Fitting an antibody to a Bacillus HEPN domain protein

Charged side chains are comfortable in water, and a binder that covers them has to make up for the water they lose. That is the problem at this site on a HEPN domain-containing protein from Bacillus, where aspartates and glutamates mingle with hydrophobic residues across helices and a loop.

The target sequence, which may be one domain of the protein: MKNFSEANLWFEIADSDLRASNHLLSLIPIPFAIICYHCQQCAEKYLKGYLTLKGTHPPKTHNLLLLAKECAEFNMEFNDLIDDCAELNSYAIEVRYPYFEELNKTDVSQAIKSAGNIKSFVLETIK

The starting antibody Fv: VH: QVQLVQSGAEVKKPGSSVKVSCKASGGNFTYSQIHWVRQAPGQGLEWIGRIEIRRGIINYNQKFKGRATITADKSTSTAYMELSSLRSEDTAVYYCARGDEVFYLALDYWGQGTLVTVSS VL: QIQLTQSPSSLSASVGDRVTITCSASSSRGLLYWYQQKPGKAPKAWIYYTSNLQSGVPSRFSGSGSGTDYTLTISSLQPEDFATYYCQQYLSGIWTFGGGTKVEIK

Here is the predicted structure of the unmutated complex.
């Protein structure tokens, strides 16, 4: 009950990140790095929301693979998210530095898809 | 804990096919990925592909796409790799491998290897 | 396709030497690993996520890197460290190995 209310706060903030990502596609020029960053943030917050729902304090990390590992201790099907987590993982920190490789529309499309997959998976798992 | 046992060595003629098996024990086969890696004599490691058992998702190294076929049988906890249209340069030790913890994406456990020799 | 370039391809060193092996990746987005392989044996996972030692790996080993450039360092080479070392990158469902670095006794 209390865990569900706290988890929903995570999910609401995560949804704001994903909505921002989609809306930023209309900017000229398209801010590819910023969009991918928010995709990673959406995924991070969904995984943290799941851990909160399960009654644990999510670790203070941006590492999606470590978060998914902890989620998998409650439900092994979280292993299905590993590729999506790995795809987004570099967008947490490294994308903010000037030496990060150039991004394009295909990268953004994949980031939005991966964030959406993680969101849908978490919401289906908690039904 | 996790063990991977492969089928025995094979001698093949050019143009034929080979199918190597990898039987897993320990761990949870259904929630694992099985990888295939080869090593020609005196050469480095070359990733062929992987299968994610639960969802049946398969990825191949582009070099082998069209010649390699990776499958698995959940009921026997066994993965297979078939390589067709064999050439002499396909002579190698073929390994199967999997990770203890999928989330590291590392190859922690390796089979003993299967020598495939392609000669006329 | 991801490319990993290891150097040197081989080196000769004495017990006690500091050894450095490099790996250059074509993409900075991937996850980087190191493996040790001794002759006639399957590889062993050695370092994961650039710098984390697998269980049982001696502390004389270290990994580092940023962007596309990665190193494996042995601070004081021991007899059991003579082997071939491979870097490997995971990116987008593809596992790619470097060409390997053979560390030989001098």

Residues are numbered sequentially along each chain. Nothing here is measured: the structures are predictions, and every effect on binding is a judgment drawn from how a model rates the interface.

1. What happens when heavy-chain R55K swaps one positive side chain for another in CDR-H2? The mutant is predicted to bind more weakly than the starting design, which remains the current lead. Arg55 forms a salt bridge with target Asp80 and hydrogen-bonds to its backbone, whereas lysine only rests against that residue. Arginine's broad guanidinium group probably offers a geometry that lysine's amine cannot match.

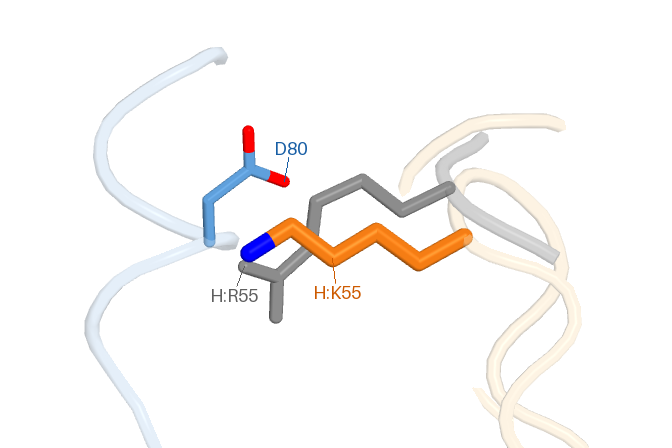
Heavy-chain R55K beside target Asp80, with the old side chain in gray, the new one in orange and the target in blue. In every panel, a dashed line is a polar contact in that particular model; the text counts only contacts that most of the models share.

2. How does an aromatic ring fare next door, in heavy-chain R54Y? It ranks far lower. Arg54 lies against target Glu77 and pairs with target Asp80. The mutant has no reliably modelled pose, so its contacts are unknown, but the loss of positive charge beside these acids is a plausible cause.

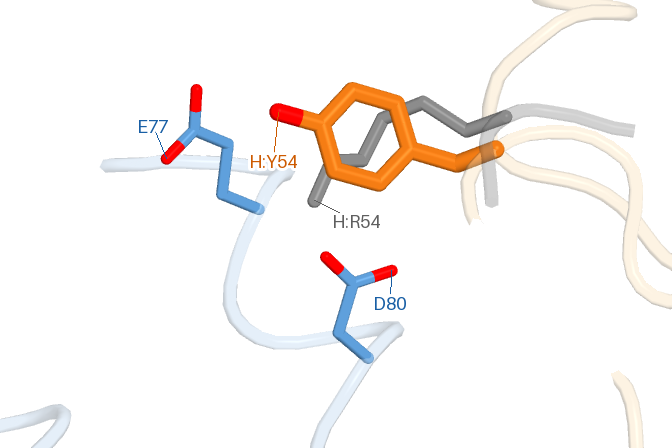
Heavy-chain R54Y with target Glu77 and Asp80.

3. Does removing a methyl group from CDR-H1, through heavy-chain T30S, matter? The ranking is about the same, and the replacement is not kept. Neither threonine nor serine touches the target consistently, which fits the result, although heavy-chain Val102 picks up a contact with target Asn79.

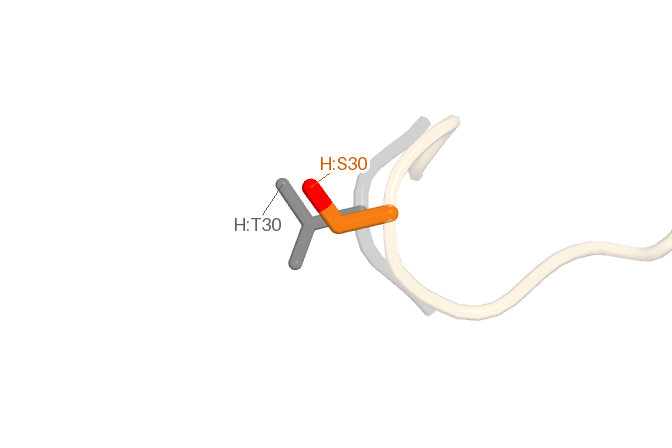
Heavy-chain T30S, with no target residue near enough to draw.

4. What does a longer polar side chain do in CDR-L3, with light-chain S92N? This mutant underperforms in silico. Ser92 hydrogen-bonds to target Glu87, while asparagine gives up that bond and merely grazes target Asp83. Other losses include the salt bridge from heavy-chain Arg50 to Asp83, suggesting that the larger amide disturbs the fit beyond its own position.

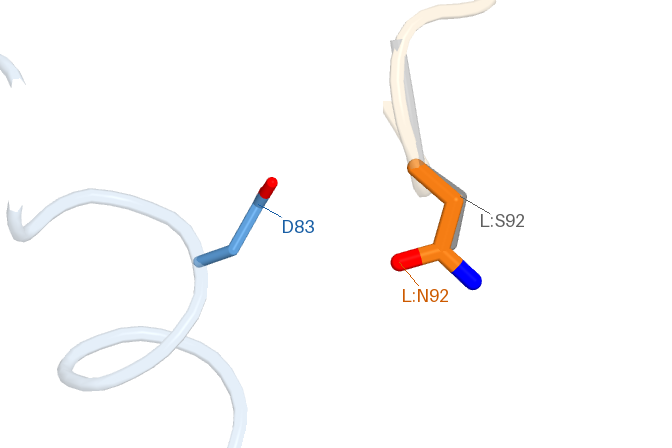
Light-chain S92N near target Asp83, with the old binder laid onto the new pose.

5. What comes of combining heavy-chain R55S, V102W and F103L with light-chain R29K? Predicted binding is much weaker, and no dependable pose emerges. In the current lead, heavy-chain Arg55 holds target Asp80, while in CDR-H3 Val102 skims the surface and Phe103 sits against target Lys69 and Ile82. Light-chain Arg29, in CDR-L1, pairs with target Glu101 and Asp107. With so much altered at once, no single replacement can take the blame.

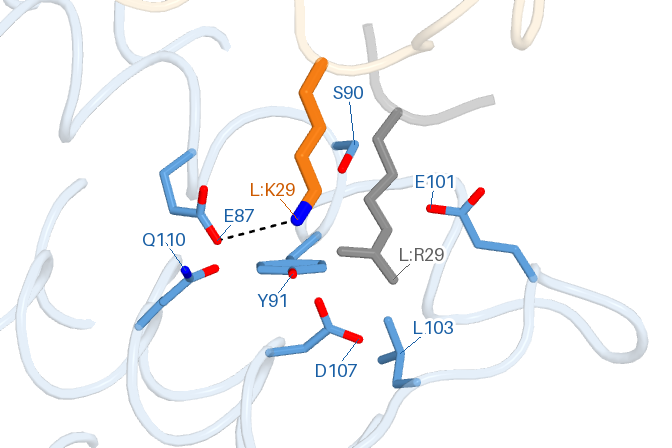
Light-chain R29K among target residues including Tyr91, Glu101 and Asp107.

6. And what of light-chain R29Y by itself? It ranks far below the current lead. Besides its salt bridges, Arg29 leans on the target loop at Phe100 and Glu101. The mutant cannot be placed with confidence, but a neutral tyrosine cannot form salt bridges, so the missing charge is the likely trouble.

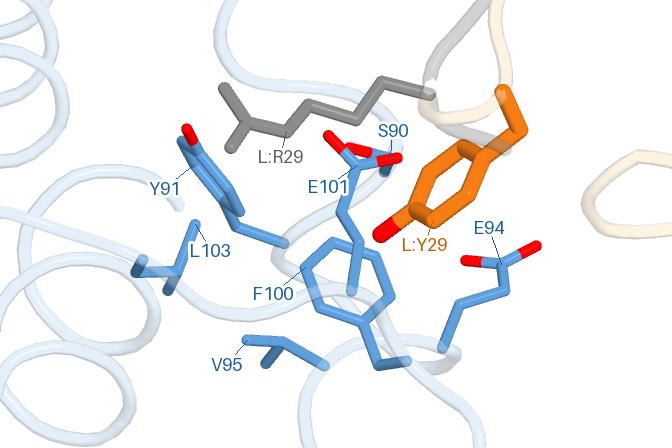
Light-chain R29Y laid onto the earlier design's pose, near target Tyr91, Phe100 and Glu101.

7. How does light-chain R29Y behave alongside light-chain S28Y and heavy-chain F103D and L105V? The combination underperforms badly in silico, with no trustworthy pose. It removes the Ser28 hydroxyl that bonds to target Glu101, and it alters Phe103 and Leu105, which cover target Ile82. Aspartate seems a poor partner for that hydrophobic spot, but R29Y alone already causes a large drop, so the cost of the others is unknown.

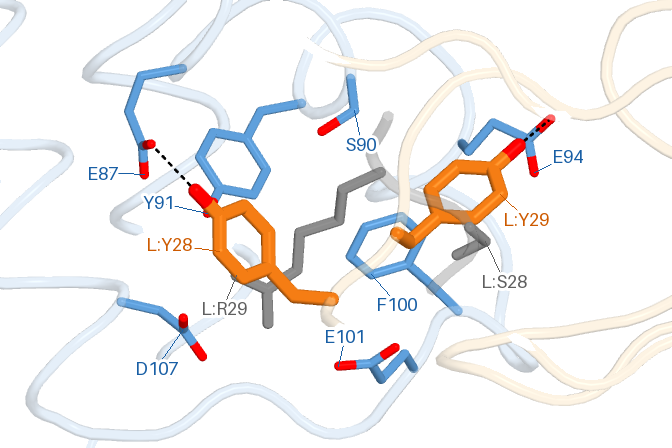
Light-chain R29Y and S28Y with target residues including Phe100, Glu101 and Asp107.

8. Where do heavy-chain R54K, R55K and L105Y plus light-chain Y90I land? They rank far lower, and the pose is uncertain. The lysines keep the charge of the arginines that engage target Asp80, but not their shape. Tyrosine adds bulk where Leu105 meets target Ile82, and isoleucine lacks the hydroxyl that Tyr90 offers target Asp83. Any of these could contribute.

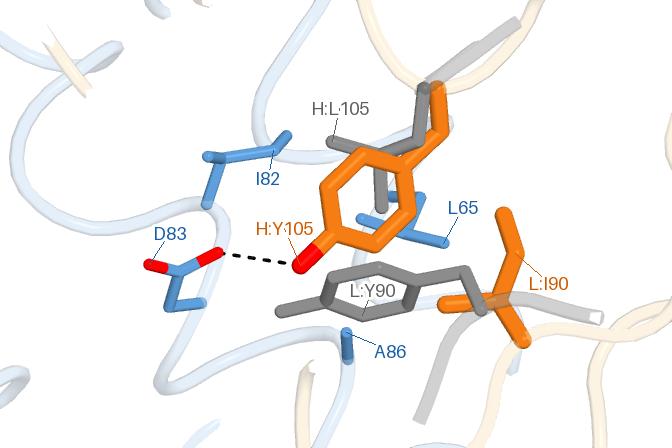
Heavy-chain L105Y and light-chain Y90I with target Leu65, Ile82, Asp83 and Ala86.

9. What does reversing a charge in CDR-H2, with heavy-chain E52K, do? The mutant is predicted to bind more tightly and becomes the current lead. Glu52 holds a negative charge close to target Asp80 and Asp83. Lysine instead forms a salt bridge with Asp83 and hydrogen-bonds to the Asp80 backbone. Turning repulsion into attraction probably explains the gain, even though heavy-chain Arg55 loses its own backbone bond and packing there.

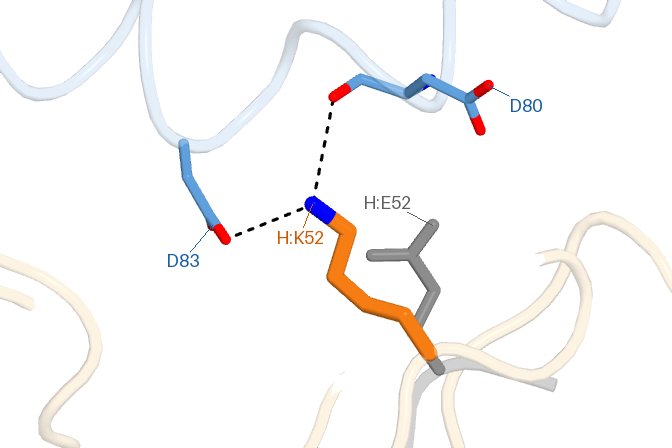
Heavy-chain E52K with target Asp80 and Asp83.

10. How do heavy-chain F103V and light-chain G93K work together? The pair ranks higher, and both are carried forward. Phe103 by now lies across target Ala68, Lys69, Ala72, Asn79 and Ile82, whereas valine only brushes Lys69. Lys93 reaches target Asp83, where glycine has no steady contact, and heavy-chain Tyr31 and Val102 gain backbone hydrogen bonds to the target. Extra positive charge or the resettled loops may outweigh the lost packing, but the replacements cannot be judged separately.

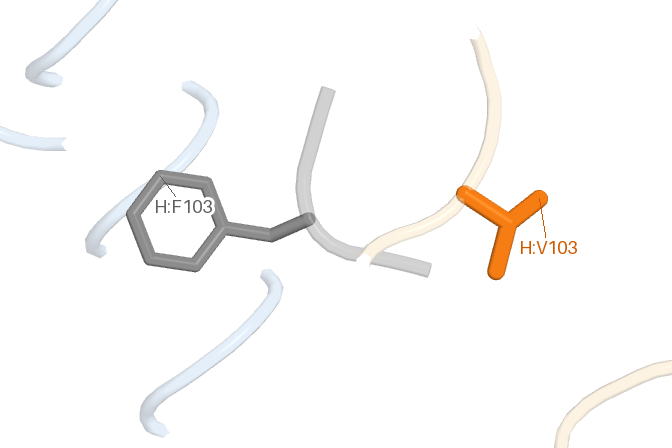
Heavy-chain F103V, with the old binder laid onto the new pose and no target residue near enough to draw.

11. What is the effect of heavy-chain R50K in CDR-H2? Binding is predicted to be far weaker than for the current lead. Lysine keeps arginine's salt bridge to target Asp83, so the local contacts do not explain the drop. The effect may be indirect, since heavy-chain Asp100 loses touch with target Ile82, and heavy-chain Tyr104 with target Leu65 and Ala68.

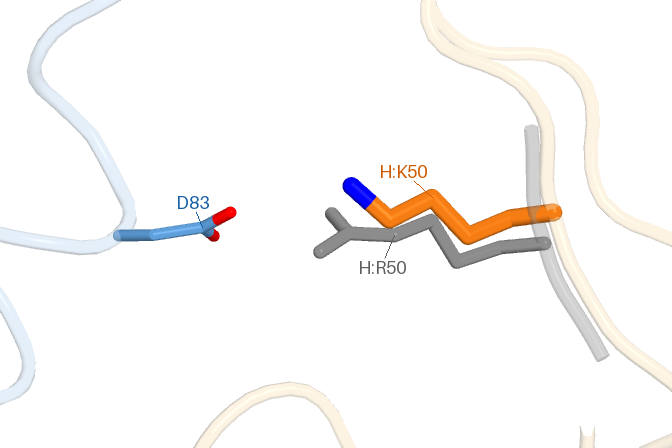
Heavy-chain R50K with target Asp83.

12. What follows from heavy-chain D100E, V102P and V103F together with light-chain W95F? This mutant outperforms the current lead in silico and takes its place. Where valine hardly reaches the surface, the restored Phe103 spreads over target Ala68, Lys69, Ala72, Phe78, Asn79 and Ile82. Glu100 loses aspartate's contact with target Ile82, Pro102 loses valine's backbone bond to target Lys69, and light-chain position 95 has no steady contact either way. Burial of the ring is an appealing explanation, though no mutant isolates it.

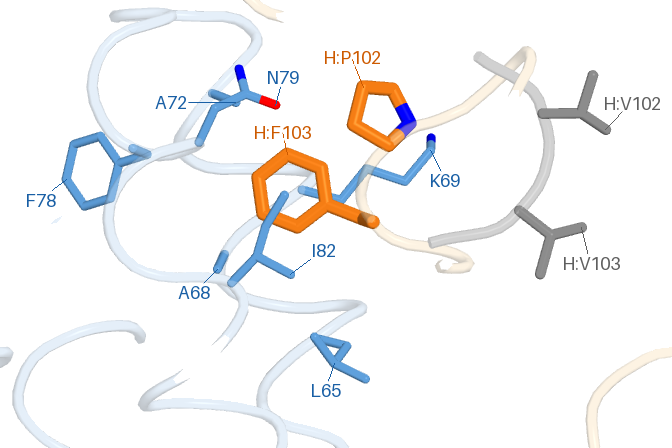
Heavy-chain V103F and V102P near target Lys69, Phe78, Asn79 and Ile82, with the old binder laid onto the new pose.

13. Do heavy-chain K52R and light-chain Y49M change the picture? Predicted binding is essentially unchanged, so the current lead stays. Arg52 keeps the salt bridge to target Asp83 and adds a bond to the target Asp80 backbone, while in CDR-L2 methionine just grazes target Leu65, as tyrosine does. Either positive residue seems to serve at heavy-chain position 52.

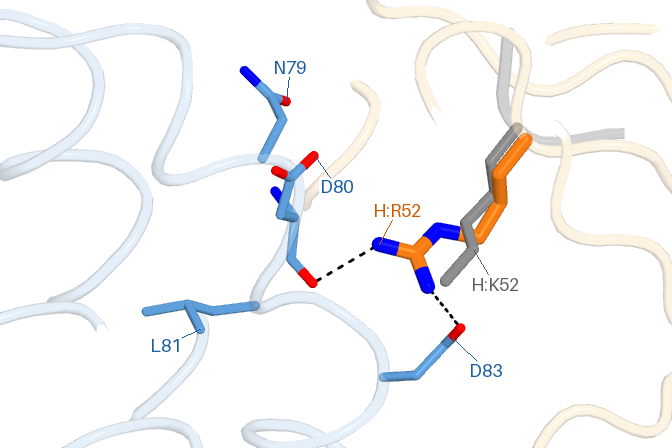
Heavy-chain K52R with target Asn79, Asp80, Leu81 and Asp83.

14. How does light-chain R29K fare on its own? It ranks about level with the current lead and is not adopted. Lysine gives up some packing and arginine's hydrogen bond to target Tyr91, yet retains the salt bridges to target Glu101 and Asp107. Set beside the tyrosine result, this suggests that charge matters more here than exact shape.

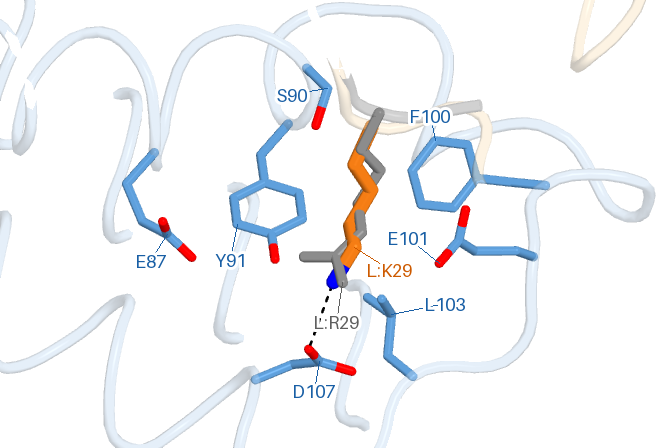
Light-chain R29K with target residues including Tyr91, Phe100, Glu101 and Asp107.

15. What about heavy-chain R50Y and R54T with light-chain S27G and Y49R? The mutant is predicted to bind much more weakly, and its pose shifts. Tyr50 offers target Asp83 a hydrogen bond in place of a salt bridge, and Thr54 forfeits the ion pairs with target Glu77 and Asp80. Gly27 loses serine's bond to target Glu101, while Arg49 scarcely reaches target Asn63. A looser hold on the acids is the likely collective cause.

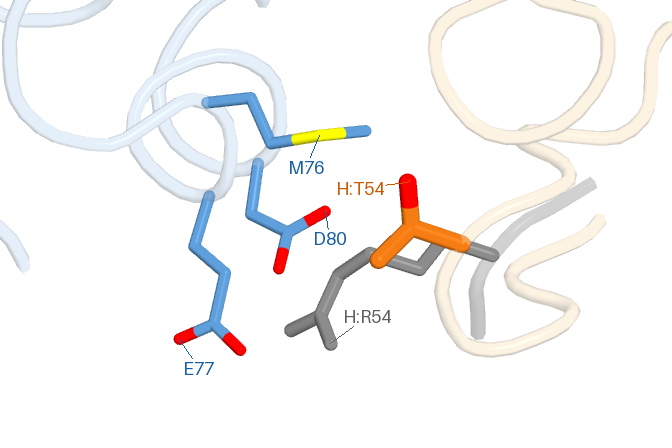
Heavy-chain R54T with target Met76, Glu77 and Asp80.

16. How does heavy-chain Y104W combine with light-chain Y90R? The pair ranks far lower. Arg90 turns tyrosine's hydrogen bond with target Asp83 into a salt bridge, but Trp104 contacts target Leu66 instead of Lys69, and heavy-chain Leu105 comes away from target Ile82. Disturbed CDR-H3 packing may be responsible, or crowding of positive charges around Asp83.

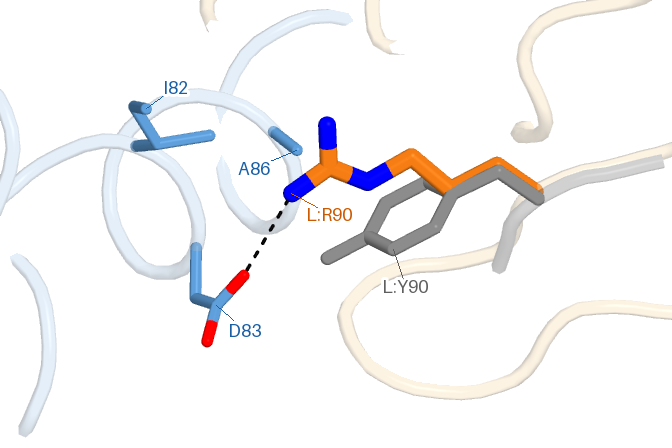
Light-chain Y90R with target Ile82, Asp83 and Ala86.

The best design overall is mutant 12, which ranks far higher than the start. It carries heavy-chain E52K, D100E and V102P with light-chain G93K and W95F, and its interface is predicted with confidence.

Its sequence: VH: QVQLVQSGAEVKKPGSSVKVSCKASGGNFTYSQIHWVRQAPGQGLEWIGRIKIRRGIINYNQKFKGRATITADKSTSTAYMELSSLRSEDTAVYYCARGEEPFYLALDYWGQGTLVTVSS VL: QIQLTQSPSSLSASVGDRVTITCSASSSRGLLYWYQQKPGKAPKAWIYYTSNLQSGVPSRFSGSGSGTDYTLTISSLQPEDFATYYCQQYLSKIFTFGGGTKVEIK

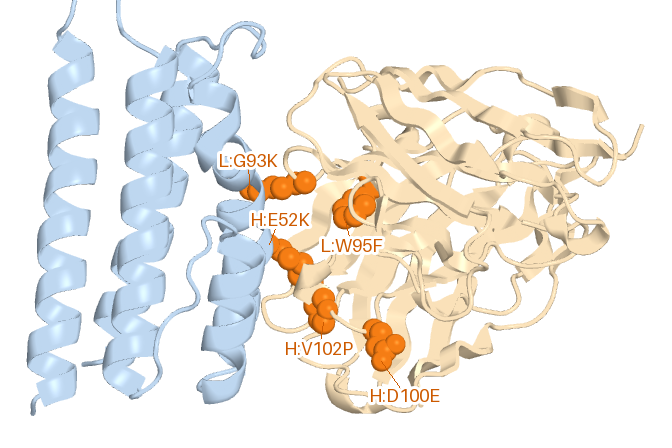
The whole final complex, with the target in pale blue, the binder in pale orange and side chains that differ from the start as orange spheres.

So what does this target want? The predictions favor positive side chains facing its acids: heavy-chain positions 50 and 52 at target Asp83, heavy-chain 54 and 55 around target Asp80, and light-chain 29 at target Glu101 and Asp107. Arginine is preferred at heavy-chain 50 and 55 and is the best-supported choice at 54, while lysine or arginine appears to suit heavy-chain 52 and light-chain 29.

Around those charges, the favored design lays hydrophobic heavy-chain Phe103 and Leu105 against target Ile82, although valine at 103 is tolerated in one combination. Hydroxyl groups on light-chain Ser27, Ser28, Tyr90 and Ser92 supply hydrogen bonds to the target's acids. The predictions argue against an acid at heavy-chain 52, tyrosine at heavy-chain 54 or light-chain 29, asparagine at light-chain 92, and assuming that lysine can always stand in for arginine.